Designing a minibinder for an NrtR winged helix protein

The target was an NrtR DNA-binding winged helix domain-containing protein from Actinomycetes.

Target sequence: MDELAFDHRTILTDALERARSLLEYTTLATAFCAATFTINDLQKVYEIVWGIPVDPRNFRRKVKNVSGFVEDTGHRRHSNGRPAILYRPGPAHAPHPAMLRTSNGL

Starting binder: MKRKIRKFRRLVRKANRALDRLEAYDEALEAREVYGLKVPLSMTEAEVRRVNQQLLGYLQQAIKTFKEIMAAQ

A model of the two together, with the target as the first chain:
Amino acid sequence: MDELAFDHRTILTDALERARSLLEYTTLATAFCAATFTINDLQKVYEIVWGIPVDPRNFRRKVKNVSGFVEDTGHRRHSNGRPAILYRPGPAHAPHPAMLRTSNGL
Amino acid sequence: MKRKIRKFRRLVRKANRALDRLEAYDEALEAREVYGLKVPLSMTEAEVRRVNQQLLGYLQQAIKTFKEIMAAQ
Repeated sequence: MDELAFDHRTILTDALERARSLLEYTTLATAFCAATFTINDLQKVYEIVWGIPVDPRNFRRKVKNVSGFVEDTGHRRHSNGRPAILYRPGPAHAPHPAMLRTSNGL
Repeated sequence: MKRKIRKFRRLVRKANRALDRLEAYDEALEAREVYGLKVPLSMTEAEVRRVNQQLLGYLQQAIKTFKEIMAAQ
């Protein structure tokens, strides 16, 4: 087995776990998006960092279950379908409950 | 191959530097908001957004470059 490949996998995994901690335990996750964003925009950030696809309905429920995480701006983004709600960061400093992935809560 | 490995290491270093700044900012926020301490914030909101977006970009590129390195073995 190639020691160099294991070393590089380790440094990537360590950086990813640090980013996962920010997404899961802080509301800085919204700063990965533009100043206003849809739930889909936010979901894509989590999918990149978690490295797995996430069910849109479950993700929307998780986001809405976190008090003060996001705020509806009253505006909508139009695309190839029904308009999507535009949000902005809410007032909470930390998500309660945390935005944990299904397998490991780090 | 050497160039891809150097690119990968550089991307991870940049990601780690961005993470250092974001973690320091979050610690200062926690100190102020949870513990009532008078500590300065290290970045403006605009700077935090920029650093977060840079971090996401560095991670995406590092993942891609890592996959390219692994595919070439």

The structures and binding effects described here may be plausible, but all were computed and none was measured.

1. With D26Q+V48T, the binder was predicted to bind more tightly. Position 26, in its first helix, lay against target T26 before and after, but shed its negative charge. Position 48, in the second helix, only grazed target L28 and A31 as either valine or the more polar threonine. These similar contacts did not explain the gain or show which replacement supplied it. This design became the parent sequence.

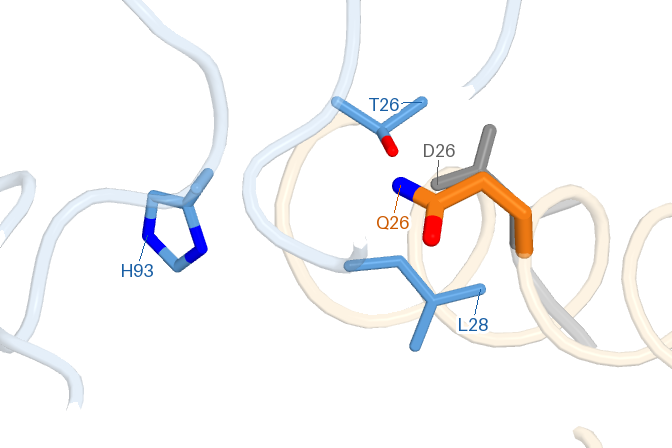
D26Q beside target T26, L28 and H93, with the old side chain in gray, the new one in orange and target residues in blue. These views use one predicted model apiece and draw its polar contacts as dashes; only those that persist from model to model count as bonds in the text.

2. Q60M left predicted binding about the same. The binder's glutamine, in the second helix, had rested against target I48, and methionine did likewise. A nonpolar side chain might seem the better partner for isoleucine, but the methylene groups of glutamine may already have served that purpose. The parent sequence kept Q60.

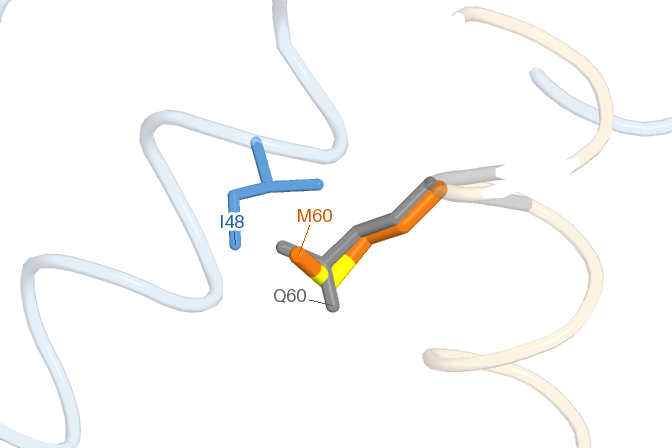
Q60M with target I48.

3. N16D+M70R was predicted to bind more weakly. In the binder's first helix, the hydrogen bond from N16 to target R18 became a salt bridge. Near the end of the second helix, M70 had touched target A5, whereas arginine brought a positive charge close to target R9. Repulsion there may have outweighed any benefit from the salt bridge, although the two effects were not separated. Neither replacement was kept.

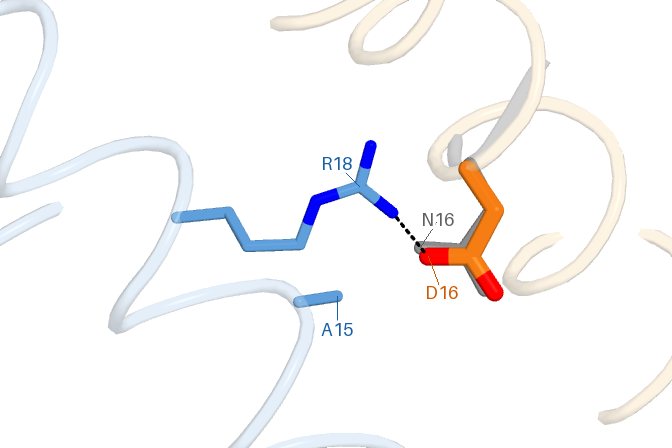
N16D with target A15 and R18.

4. For R9K+T48V, the prediction was essentially unchanged. Lysine in the binder's first helix still leaned on target H8 but lacked the hydrogen bond that arginine had made to it. The restored valine skimmed target L28 and A31, just as threonine had. Unless the effects cancelled, neither that hydrogen bond nor the threonine mattered much, which hinted that Q26 had supplied the gain in design 1. The parent sequence stayed as it was.

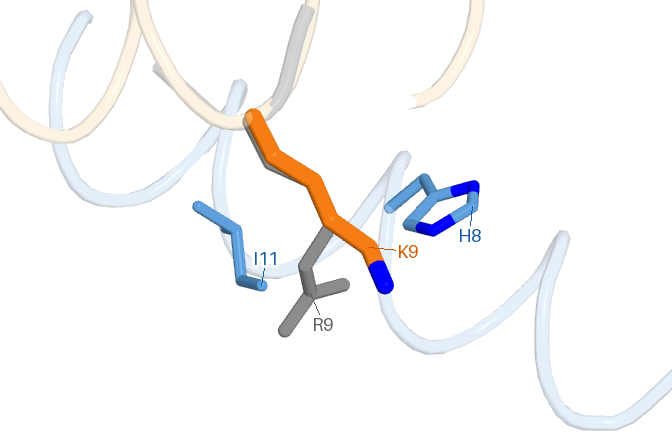
R9K with target H8 and I11.

5. F8L ranked about level with the parent sequence. The phenylalanine in the binder's first helix had reached target H8, I11 and L12, while the smaller leucine reached only H8. Binder R9 traded its hydrogen bond to target H8 for a salt bridge with target D7, binder L29 met target H93, and binder M70 left target A5. These adjustments may have offset the lost packing, or the ring may have contributed little. F8 was retained.

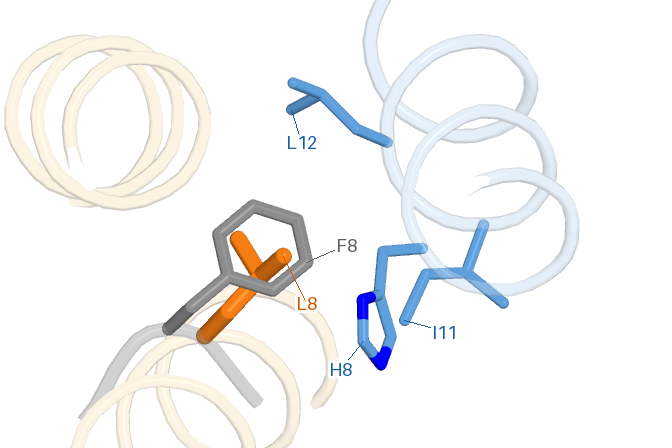
F8L with target H8, I11 and L12.

6. Predicted binding was far weaker with D20W+Q26F. In the parent sequence, binder D20 formed a salt bridge with target R18, and binder Q26 lay against target T26. The variant could not be placed reliably on the target, so its contacts were unknown. Removing the charge pair and adding bulky rings to the first helix were both possible causes, and the design was discarded.

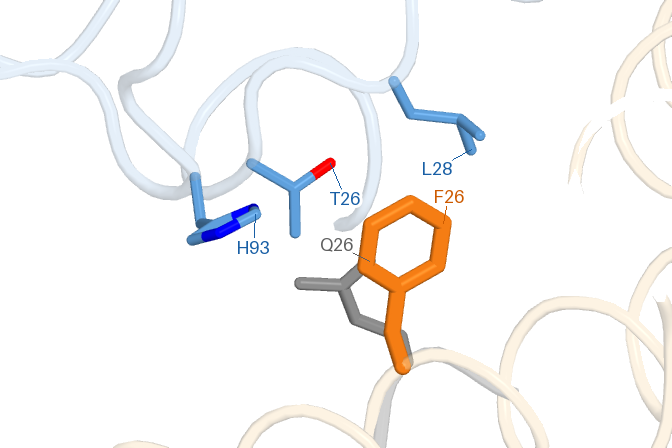
Q26F with target T26, L28 and H93.

7. L22P+F66P also underperformed badly in silico. Binder L22 had nestled against the target's own L22 and L28, while binder F66 had covered target H8, R9 and L12. No dependable bound structure emerged. Proline lacks the amide hydrogen needed within a helix, so these replacements probably disturbed both binder helices as well as removing hydrophobic contacts. Neither was carried forward.

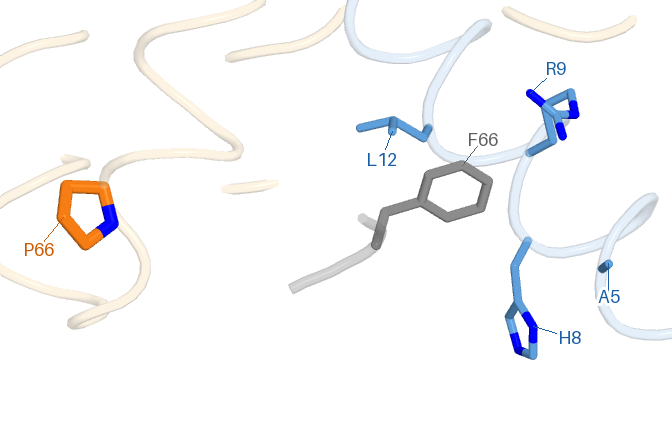
F66P, laid onto the earlier design's pose, with target A5, H8, R9 and L12.

8. The design carrying Q26V+F66W was predicted to bind worse. Valine kept the contact with target T26 and added target L28, and tryptophan extended the phenylalanine's footprint on target H8, R9 and L12 to include A5. Binder M70 lost its own contact with target A5, while binder L29 gained one with target H93. The larger ring may simply have displaced a neighbor, or valine may have suited the helix poorly. Broader contact brought no predicted advantage, and the parent sequence stood.

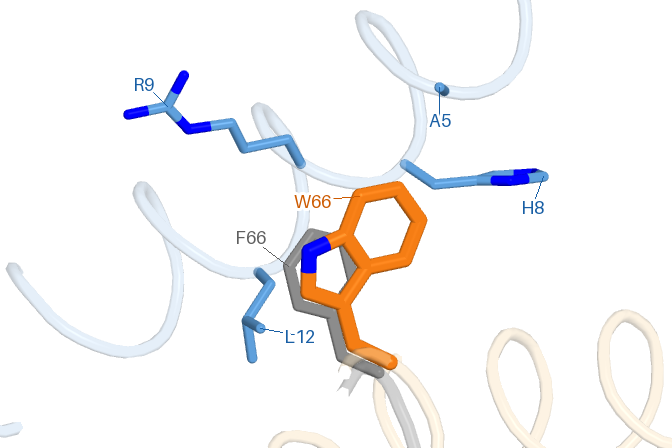
F66W with target A5, H8, R9 and L12.

9. F8V+Q53E ranked far lower, and its position on the target was uncertain. Binder F8 had contacted target H8, I11 and L12, and binder Q53, in the second helix, had hydrogen-bonded to the backbone of target C33. Valine has much less reach than phenylalanine, and glutamate cannot donate a hydrogen bond as the glutamine amide can. Since leucine had been tolerated at position 8, glutamate was a reasonable suspect, but valine could not be cleared. Both were dropped.

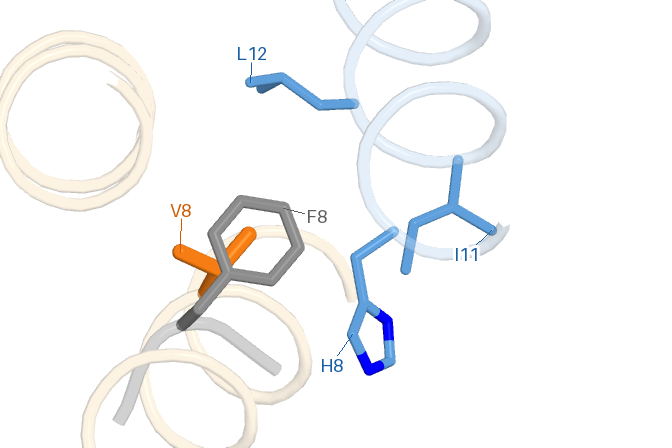
F8V with target H8, I11 and L12.

10. On its own, Q53R gave weaker predicted binding. Arginine preserved the hydrogen bond to the backbone of target C33, so that bond alone did not account for the preference for glutamine. Binder R49 lost contact with target A34, and binder L29 picked up target H93. A longer, positive side chain one turn from binder R49 may have unsettled this edge of the interface. Q53 stayed.

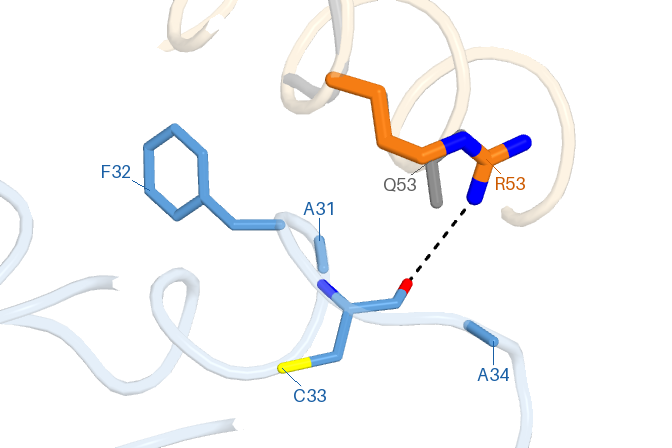
Q53R with target A31, F32, C33 and A34.

11. With R49L+L56F, the binder was predicted to bind much more weakly. Both positions lay in the second helix, where R49 had stretched along target A34 and A35, and L56 had sat against target F32 and I48. The variant had no trustworthy pose. Leucine may have been too short for the target loop, or phenylalanine too large for the hydrophobic patch, and the pair was rejected.

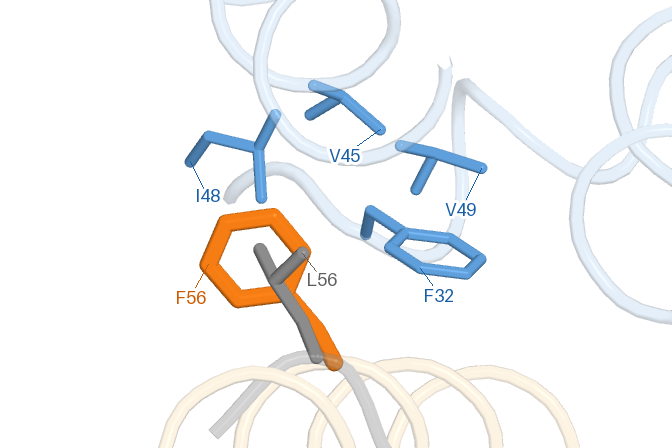
L56F with target F32, V45, I48 and V49.

12. R49N+Q60A likewise fell far below the parent sequence in silico. It shortened the binder side chains that had reached target A34 and A35 and target I48, respectively, and no convincing complex was obtained. Both designs that removed R49 had fared very poorly, consistent with a role for its long side chain, but each carried another replacement that could have been responsible. R49 and Q60 remained.

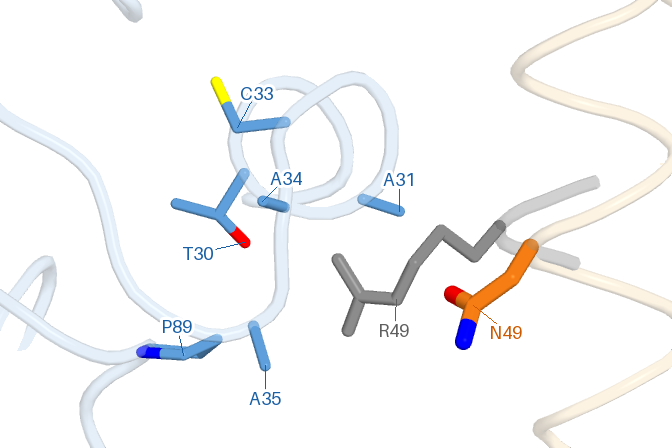
R49N with target T30, A31, C33, A34, A35 and P89.

13. Q53I was predicted to bind worse. Isoleucine gave up the hydrogen bond to the backbone of target C33 and leaned on target F32 instead, a hydrophobic contact that apparently did not compensate. Together with design 10, this suggested that the position favored a neutral hydrogen-bonding side chain of about glutamine's size. The parent sequence again kept Q53.

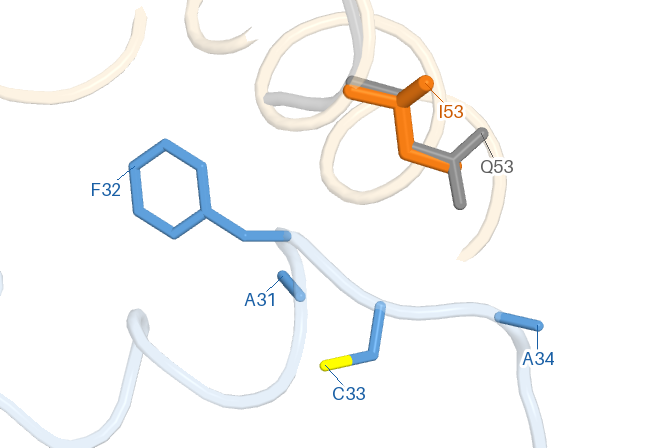
Q53I with target A31, F32, C33 and A34.

14. L55M+L56I, a chemically conservative pair, made predicted binding much weaker. In the binder's second helix, position 55 moved from target F32 to A19, while isoleucine at 56 kept target F32 and I48 and added V45. Binder L59 gained target A15, and binder F8 lost target I11. The rearrangement suggested that this hydrophobic center was sensitive to side-chain shape, though neither replacement could be blamed individually. Both leucines were retained.

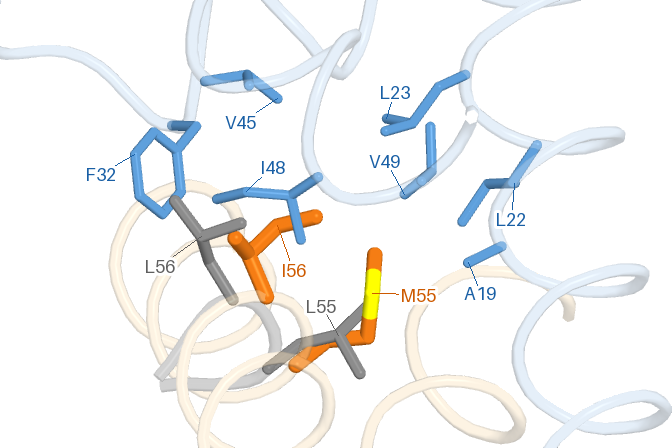
L55M+L56I with target A19, L22, L23, F32, V45, I48 and V49.

15. L22R+L59F ranked far lower and yielded no reliable binding geometry. Binder L22 had met target L22 and L28, and binder L59, in the second helix, had touched target L16. Arginine would bring a charge into a nonpolar patch, and phenylalanine would need more room than leucine. Either could have spoiled the fit, and neither was adopted.

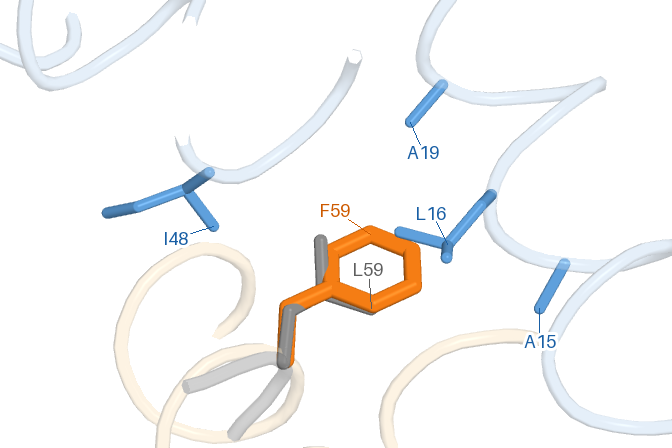
L59F with target A15, L16, A19 and I48.

16. E30M+E45P outperformed the parent sequence in silico. Neither binder position, 30 in the first helix or 45 in the second, made persistent contact with the target before or after, so contacts did not explain the result. Removing two negative charges may have helped near a target with many acidic residues. Proline can also suit the start of a helix, where position 45 appeared to lie, unlike the interior positions of design 7. This became the new parent sequence.

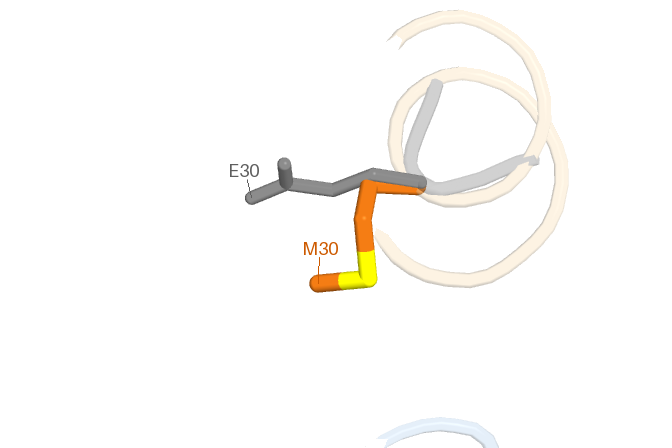
E30M, with no target residue close enough to be drawn.

17. N52A was predicted to bind far more tightly. Alanine in the binder's second helix touched target A31 and F32, as asparagine had. Elsewhere, binder Q26 gained a hydrogen bond to the backbone of target H93, and binder L29 settled against that histidine. A small methyl group probably fitted this nonpolar surface without the cost of burying an amide, and alanine also favors helices. Here the gain belonged to a single replacement, which joined the parent sequence.

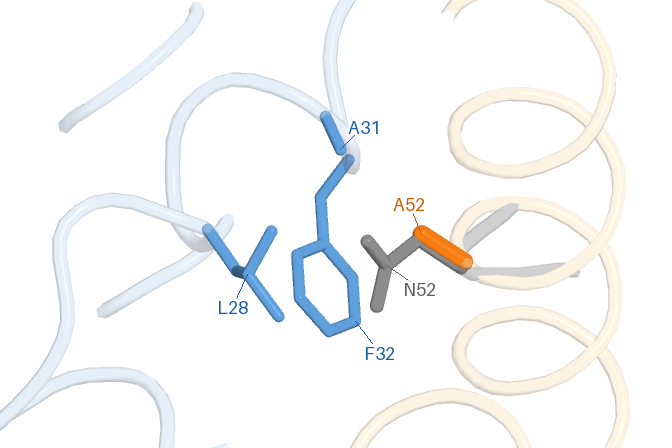
N52A with target L28, A31 and F32.

18. F8M made no appreciable difference to predicted binding. Phenylalanine had contacted target H8 and L12 in this parent sequence, and methionine kept only H8. Binder V12 took up contact with target L12 and binder I63 with target L16, while binder R9 lost its hydrogen bond to target H8. As with leucine, the aromatic ring seemed dispensable, perhaps because neighbors adjusted. F8 was left in place.

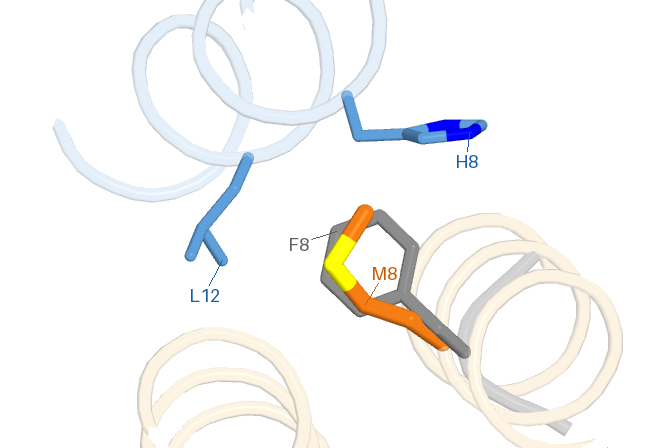
F8M with target H8 and L12.

The best design overall was design 17, carrying D26Q+E30M+E45P+V48T+N52A. It ranked far higher than the starting binder, and its interface was predicted with confidence.

Final binder: MKRKIRKFRRLVRKANRALDRLEAYQEALMAREVYGLKVPLSMTPAETRRVAQQLLGYLQQAIKTFKEIMAAQ

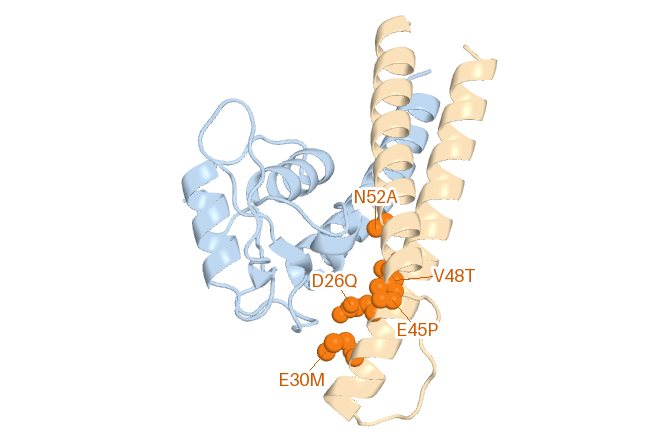
The whole final complex, with the target in pale blue, the binder in pale orange and side chains that differ from the start as orange spheres.

Against this target, the predictions favored a closely fitted hydrophobic center. Binder L19, L22 and Y25 covered target A15, A19, L22 and L28, while binder L55, L56 and L59 met target F32, I48 and L16. Binder F66 and I63 continued the packing at target L12. The clearest individual preferences were for small, nonpolar alanine at binder position 52, facing target A31 and F32, and for glutamine at 53, bonded to the backbone of target C33.

Around that center, the favored design surrounded target R18 with binder N16, D20 and E23, placed the long binder R49 by target A35, and reached the backbone of target H93 with binder Q26. Binder position 8 accepted phenylalanine, leucine or methionine, and position 60 accepted glutamine or methionine. Away from the interface, the predictions also favored M30 and P45 together over the original glutamates.

The predictions argued directly against arginine or isoleucine at binder position 53. On the less certain evidence of paired replacements, they also disfavored proline inside the helices, enlarging or reshaping the central leucines, losing D20 or R49, and placing positive charge beside target R9 or in the nonpolar patch at target L22 and L28.